Side-chain changes in a minibinder against a bacterial nuclease

The target is a putative pre-16S rRNA nuclease from bacteria.

Target sequence: MRILGLDYGEKRIGVALCDELGLTAQALTTVIRKSWRNDVGIIASLVRTYDVEKIVIGYPLRLDGTEGIQCEKVVRFARRLEAALGIPVIRWDETLTTKEAEEILSRSGVPPRKRRGVVDRLAASLILQSYLDAISQEKIPSDACDANES

Starting binder sequence: QAQARRERRAARRLHREFAAGVARLIREGGGRPDPRELKALLAEFVRRANRQIDNDEIFLDAVINLFREFLKARAQ

Backbone model:
Amino acid sequence: MRILGLDYGEKRIGVALCDELGLTAQALTTVIRKSWRNDVGIIASLVRTYDVEKIVIGYPLRLDGTEGIQCEKVVRFARRLEAALGIPVIRWDETLTTKEAEEILSRSGVPPRKRRGVVDRLAASLILQSYLDAISQEKIPSDACDANES
Amino acid sequence: QAQARRERRAARRLHREFAAGVARLIREGGGRPDPRELKALLAEFVRRANRQIDNDEIFLDAVINLFREFLKARAQ
């Protein structure tokens, strides 16, 4: 089972894919947005190619935890995507990891142009990895229950 | 190209050294790294990558690997 991570932006969609074991997120590509049909077509191709069963999309809450206009755009995109592809599209909070990444890069002297490239690719990976870590924690079972599952 | 090969080796060395530093911070913190020290360690290694690696794709991959290790350590 593979999971695709998306960082939805106005001009670009960052894409990450988990490894075959579902443990580690890896940056995959960046979709340059053109139109709904173009964008969904590229994502659909990736879903088929990698046998993706679920999509996780970043949900960019404001720093105070409230939803803004960007969150509304993500909801609309996620709903259309789920309807078009027939697989779950899960919204996932991205706020602290992407801002923190930008801060670290800036303080480390990384030039602005390189920061943009890193953040664009890293954001999708960060979103997906955060999701993978969270579901792993929720699935840590009591010892007896898992022995009966097959 | 010889320079790309040197830079990929540098990226692998940075990752190994960062992982060792993270392991040290975990031991010093009784099983969990101090968040401020972990962030400072990551920033130091990003600075090293920025100085040692000119190739954009090698740099990007190196930094992404550092961030992955950082996130794993923080999630423990």

All structures and binding effects described here come from computation rather than measurement.

Trial 1. The starting binder is the first parent sequence, against which changes are judged. Its Leu66, in helix 3, has no lasting contact with the target. What does L66F do?

Result: Predicted affinity falls, and the change is dropped. Phe66 finds no partner either, while packing shifts around binder residues Phe59, Leu60 and Leu71, suggesting an indirect cost of the larger ring.

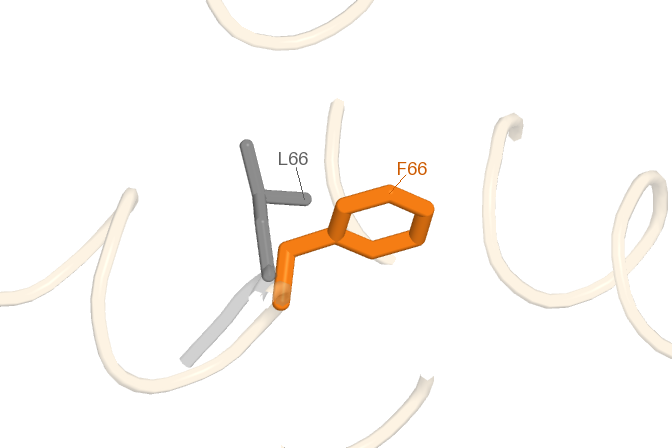
L66F, with the old side chain gray and the new one orange; target residues, blue in close-ups, are too distant to appear. Throughout, dashed lines are the polar contacts of just the one model drawn; some don't hold up in repeat predictions, and the text doesn't count them.

Trial 2. Binder Ala75, at the end of helix 3, grazes target Asp133. How does A75V fare?

Result: Predicted binding is essentially unchanged, so Ala75 stays. Valine makes no steady target contact, which probably leaves its extra carbons unused.

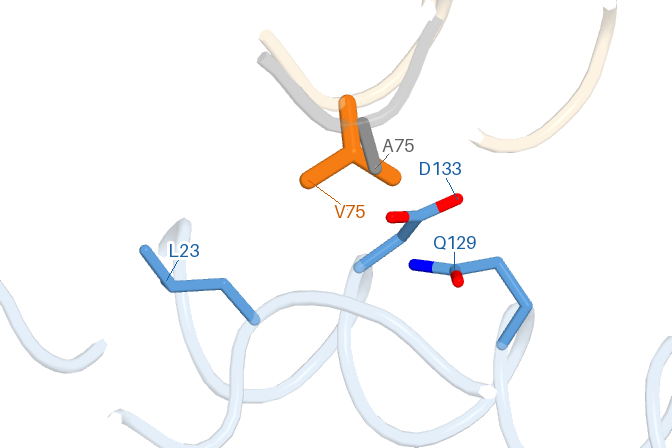
A75V with target Leu23, Gln129 and Asp133.

Trial 3. Binder Ile64, in helix 3, rests against target Leu122. What follows from I64D?

Result: The calculation has no clear preference, and Ile64 stays. Aspartate still lies against target Leu122, hinting that isoleucine's hydrophobic contact contributes little.

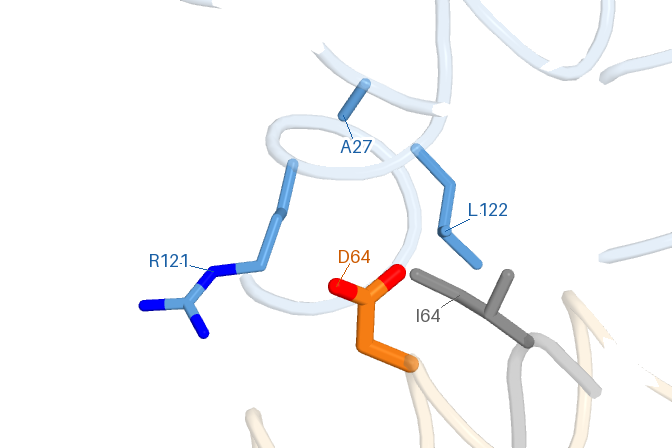
I64D with target Ala27, Arg121 and Leu122.

Trial 4. Binder Leu42, in helix 2, sits against target Ile104. What is the effect of L42F?

Result: A predicted loss, so Leu42 is retained. Phe42 keeps the contact, but binder Phe67 leaves target Ile104 and replaces binder Leu71 against target Leu126. The added bulk may disturb neighboring packing.

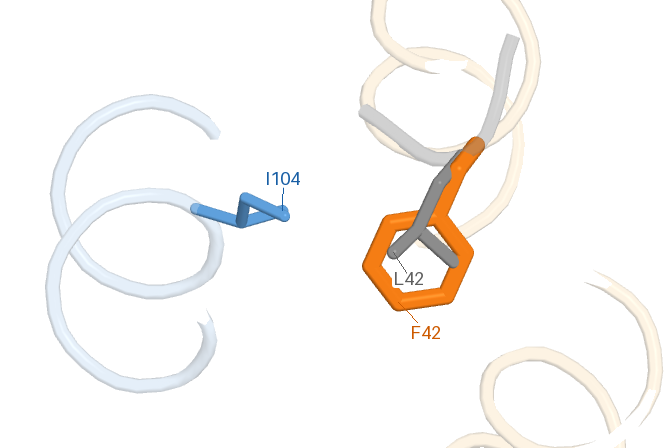
L42F with target Ile104.

Trial 5. Binder Leu42 touches target Ile104. In helix 3, binder Phe67 nestles among target Ala101, Ile104, Leu105 and Leu122, and binder Arg68 hydrogen-bonds to the backbone of target Ala25. What happens with L42K + F67Y + R68E?

Result: Predicted binding is far weaker, and the set is discarded. The variant cannot be placed reliably on the target, so its contacts are unknown. Bringing a charge and a hydroxyl into a hydrophobic patch is plausibly costly, but no single change can be blamed.

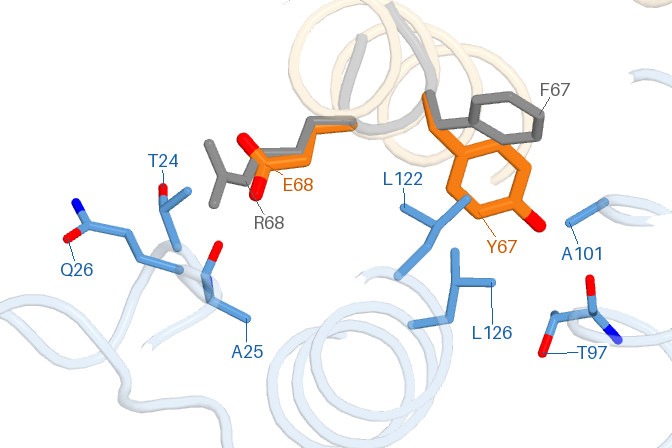
F67Y and R68E overlaid on the parent sequence's pose, with target Ala25, Ala101, Leu122 and Leu126.

Trial 6. In binder helix 2, Lys39 leans on target Ile104, and the backbone of Ala43 hydrogen-bonds to target Ser108. Binder Arg68 bonds to the backbone of target Ala25. How does K39E + A43I + R68H compare?

Result: Predicted affinity rises, making this the parent sequence. Glu39 forms a salt bridge with target Arg107, despite lying near the target's like-charged Glu100. Ile43 covers target Arg107 and Ser108, while His68 keeps the backbone bond and adds target Gln26. Binder Arg47 also bonds to the backbone of target Arg107. Engaging that arginine may explain the gain, though no change is isolated.

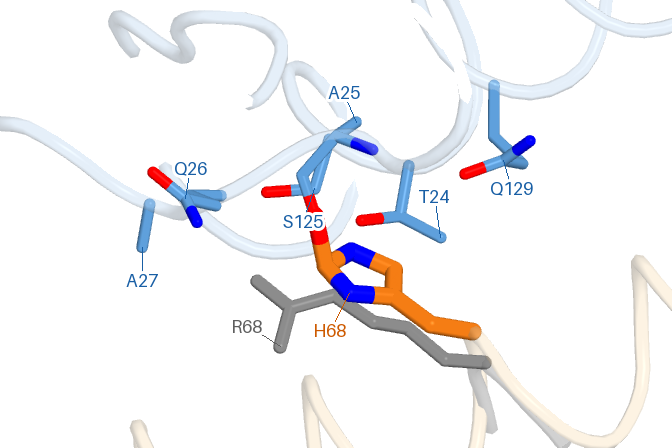
R68H with target Ala25, Gln26, Ser125 and Gln129.

Trial 7. Besides bonding to target Arg107, binder Arg47 in helix 2 lies against target Ser108. What does R47L do?

Result: Predicted affinity holds about level, and Arg47 stays. Leucine keeps only the contact with target Ser108. New packing by binder Leu60 may offset the lost hydrogen bonding.

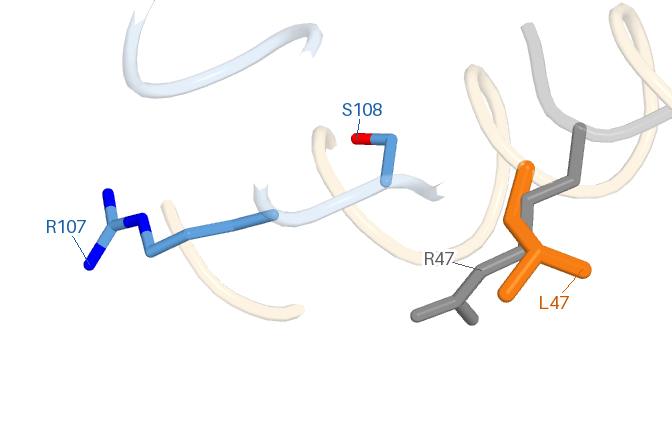
R47L with target Arg107 and Ser108.

Trial 8. Binder Ile43 and Arg47 both engage target Arg107 and Ser108, while binder Val63, in helix 3, just brushes target Leu105. What comes of I43E + R47H + V63W?

Result: The set is disfavored by the calculation and dropped. Glu43 pairs with target Arg107, His47 scarcely reaches target Ser108, and Trp63 spreads over target Ala101, Ile104, Leu105 and Leu122. Binder Phe67 loses target Leu105. Competition between the rings, or thinner packing along helix 2, could be responsible.

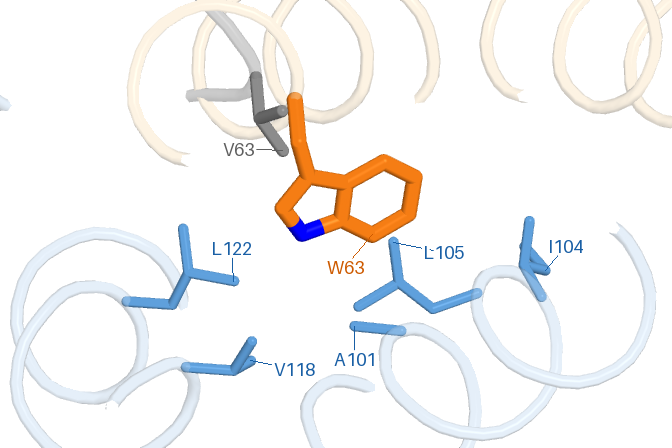
V63W with target Ala101, Ile104, Leu105 and Leu122.

Trial 9. Early in helix 3, binder Asp56 and Glu57 form salt bridges with target Arg113 and Arg121, respectively. How does D56E + E57D fare?

Result: There is no appreciable predicted difference, and neither change is kept. The longer Glu56 reaches target Val118 and pairs with target Arg121, which the shorter Asp57 hardly touches. One acid appears to take over from the other.

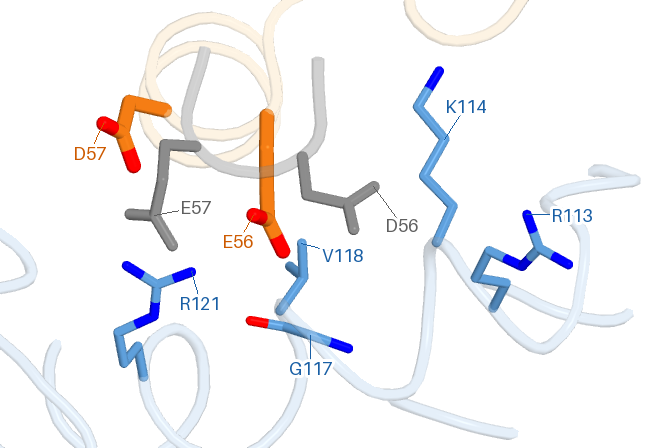
D56E + E57D with target Arg113, Val118 and Arg121.

Trial 10. Late in helix 3, binder Leu71 contacts target Leu126 and Gln129, and binder Ala75 skims target Asp133. What is the effect of L71Y + A75H?

Result: Predicted binding is much the same, so the parent sequence stands. Tyr71 still touches target Leu126 and hydrogen-bonds to target Glu100, while His75 bonds to target Asp133. These bonds may merely replace ones made with water.

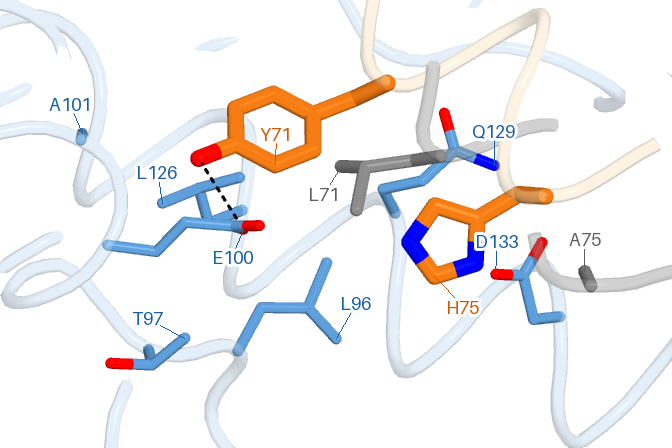
L71Y + A75H with target Glu100, Leu126, Gln129 and Asp133.

Trial 11. Binder Glu57 pairs with target Arg121, binder Ile64 touches target Ala27, Arg121 and Leu122, and binder Leu71 meets target Leu126 and Gln129. What happens with E57Q + I64Y + L71Y?

Result: The calculation rates the variant about equal, and it is set aside. Gln57 gives up the salt bridge. Tyr64 keeps the old packing and hydrogen-bonds to the backbone of target Ala27, and Tyr71 again bonds to target Glu100. Gains and losses may cancel.

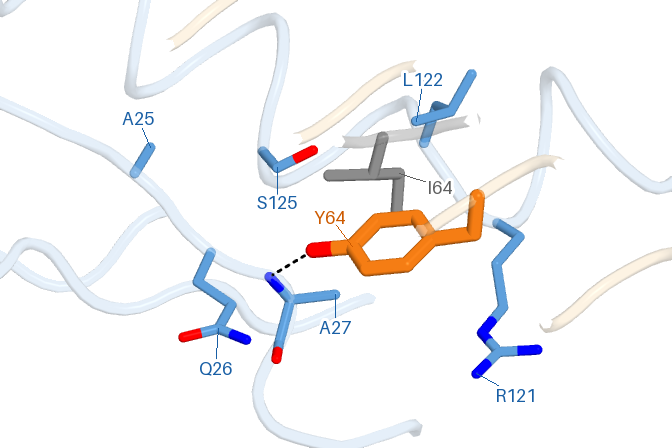
I64Y with target Ala27, Arg121, Leu122 and Ser125.

Trial 12. Binder Phe70, in helix 3, makes only glancing contact with target Glu100. What does F70Y do?

Result: Predicted affinity hardly moves, and Phe70 stays. Tyr70 has no persistent partner, and binder Arg74 loses its salt bridge to target Glu100, suggesting that neither contact matters much.

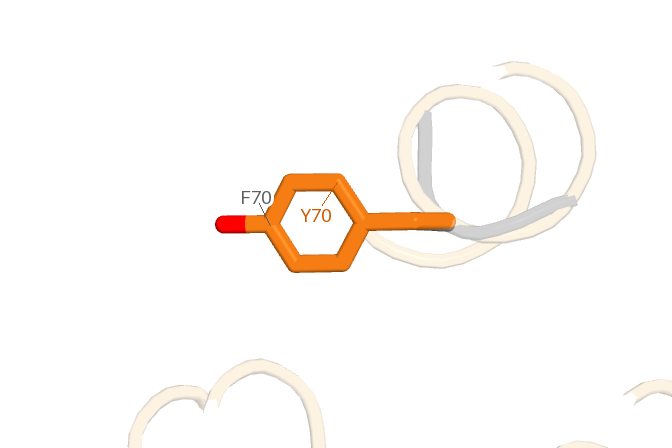
F70Y, with no target residue near enough to draw.

Trial 13. Binder Val46, in helix 2, rests on target Ser108. How does V46N compare?

Result: Neither a predicted gain nor a loss emerges, so Val46 remains. Asparagine only brushes target Ile104, Leu105 and Ser108. Added packing by binder Leu60, Val63 and Ile64 may compensate.

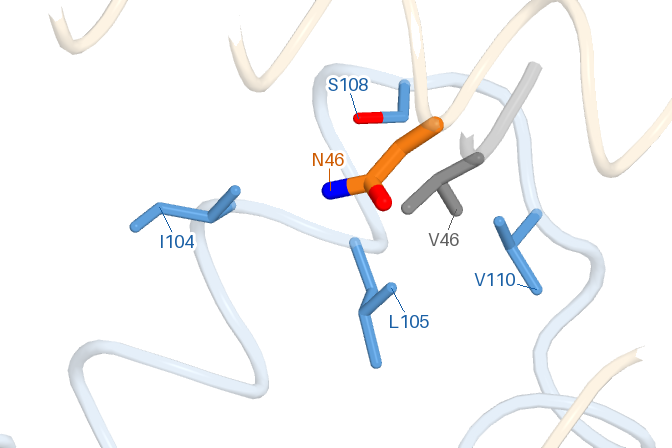
V46N with target Ile104, Leu105, Ser108 and Val110.

Trial 14. Binder Ile64 still lies against target Ala27, Arg121 and Leu122. What follows from I64H?

Result: A large predicted gain makes this the parent sequence. His64 hydrogen-bonds to target Ser125 and fits against target Ser125, Leu126 and Gln129, while binder Leu60 and Val63 settle onto target Leu122. Aspartate brought no gain here, nor did tyrosine alongside other changes, so the benefit probably depends on the fit of histidine's compact, hydrogen-bonding ring more than on polarity alone.

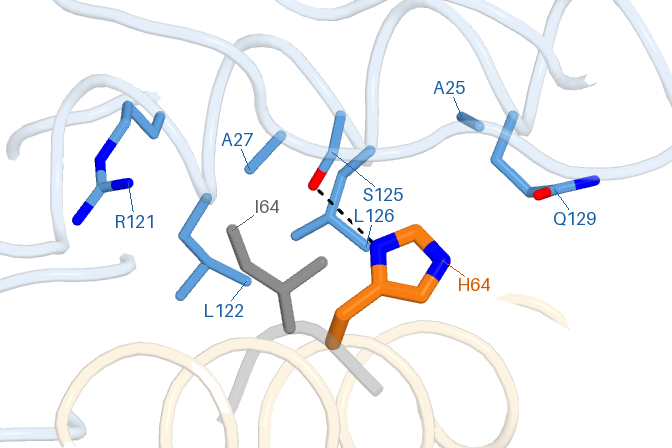
I64H with target Leu122, Ser125, Leu126 and Gln129.

Trial 15. In helix 3, binder Leu60 sits among target Ala27, Val118, Arg121 and Leu122. Binder His68 now touches target Gln129 and hydrogen-bonds to target Asp133. What comes of L60F + H68L?

Result: Predicted affinity falls sharply, and both changes are dropped. Phe60 keeps the same neighbors, and Leu68 contacts target Leu126 and Gln129 but loses the hydrogen bond. Binder Val63 and His64 lose target Leu122 and Gln129, respectively. Crowding by the ring, the missing bond, or both may be at fault.

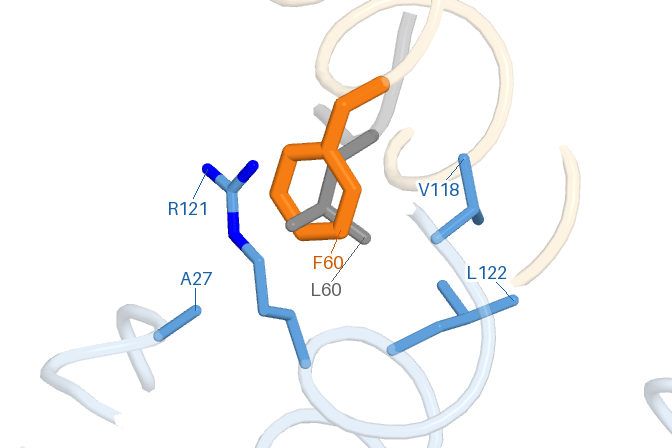
L60F with target Ala27, Val118, Arg121 and Leu122.

Trial 16. Binder Asp56 now only grazes target Lys114, and binder Val63 touches target Leu122. How does D56E + V63L fare?

Result: Predicted binding is stronger, and both changes are kept. Glu56 lies along target Gly117 and Val118 and forms a salt bridge with target Arg121, this time alongside binder Glu57. Leu63 spans target Leu105 and Leu122 without displacing binder Phe67. A little extra reach seems useful, though the two contributions cannot be separated.

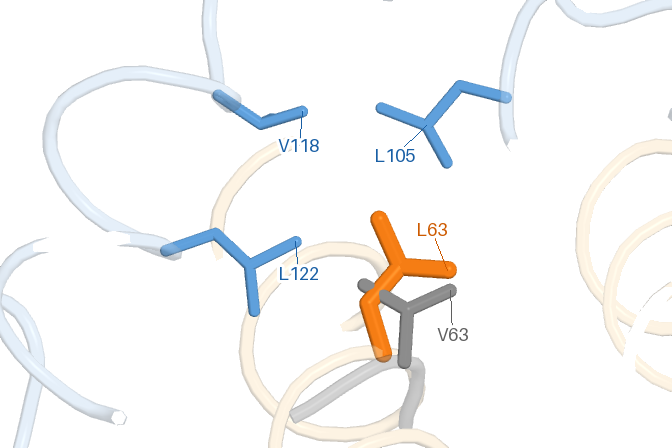
V63L with target Leu105, Val118 and Leu122.

The best design overall carries K39E + A43I + D56E + V63L + I64H + R68H. Its interface is modelled with confidence, and its predicted binding is far stronger than the starting binder's.

Final binder sequence: QAQARRERRAARRLHREFAAGVARLIREGGGRPDPRELEALLIEFVRRANRQIDNEEIFLDALHNLFHEFLKARAQ

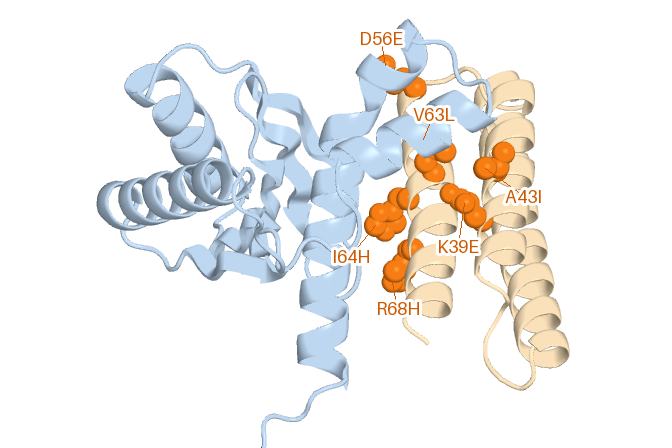
The final complex, with the target pale blue, the binder pale orange and side chains that differ from the start as orange spheres.

The predictions favor a hydrophobic center of binder Leu42, Leu60, Leu63, Phe67 and Leu71, covering target Ile104, Leu105, Val118, Leu122 and Leu126. Beside it they favor histidines at binder positions 64 and 68, bonding to target Ser125 and Asp133, with the clearest evidence for His64. Around the edge, the favored combinations place binder Glu39 and Ile43 against target Arg107, and binder Glu56 and Glu57 against target Arg121.

The calculations argue against phenylalanine at binder positions 42 and 66. Less certainly, since the changes came in groups, they disfavor large rings at 60 and 63, added polarity at 42 and 67, and leucine or glutamate at 68. The replacements tried at 46, 70, 71 and 75 make little predicted difference, even where they add hydrogen bonds.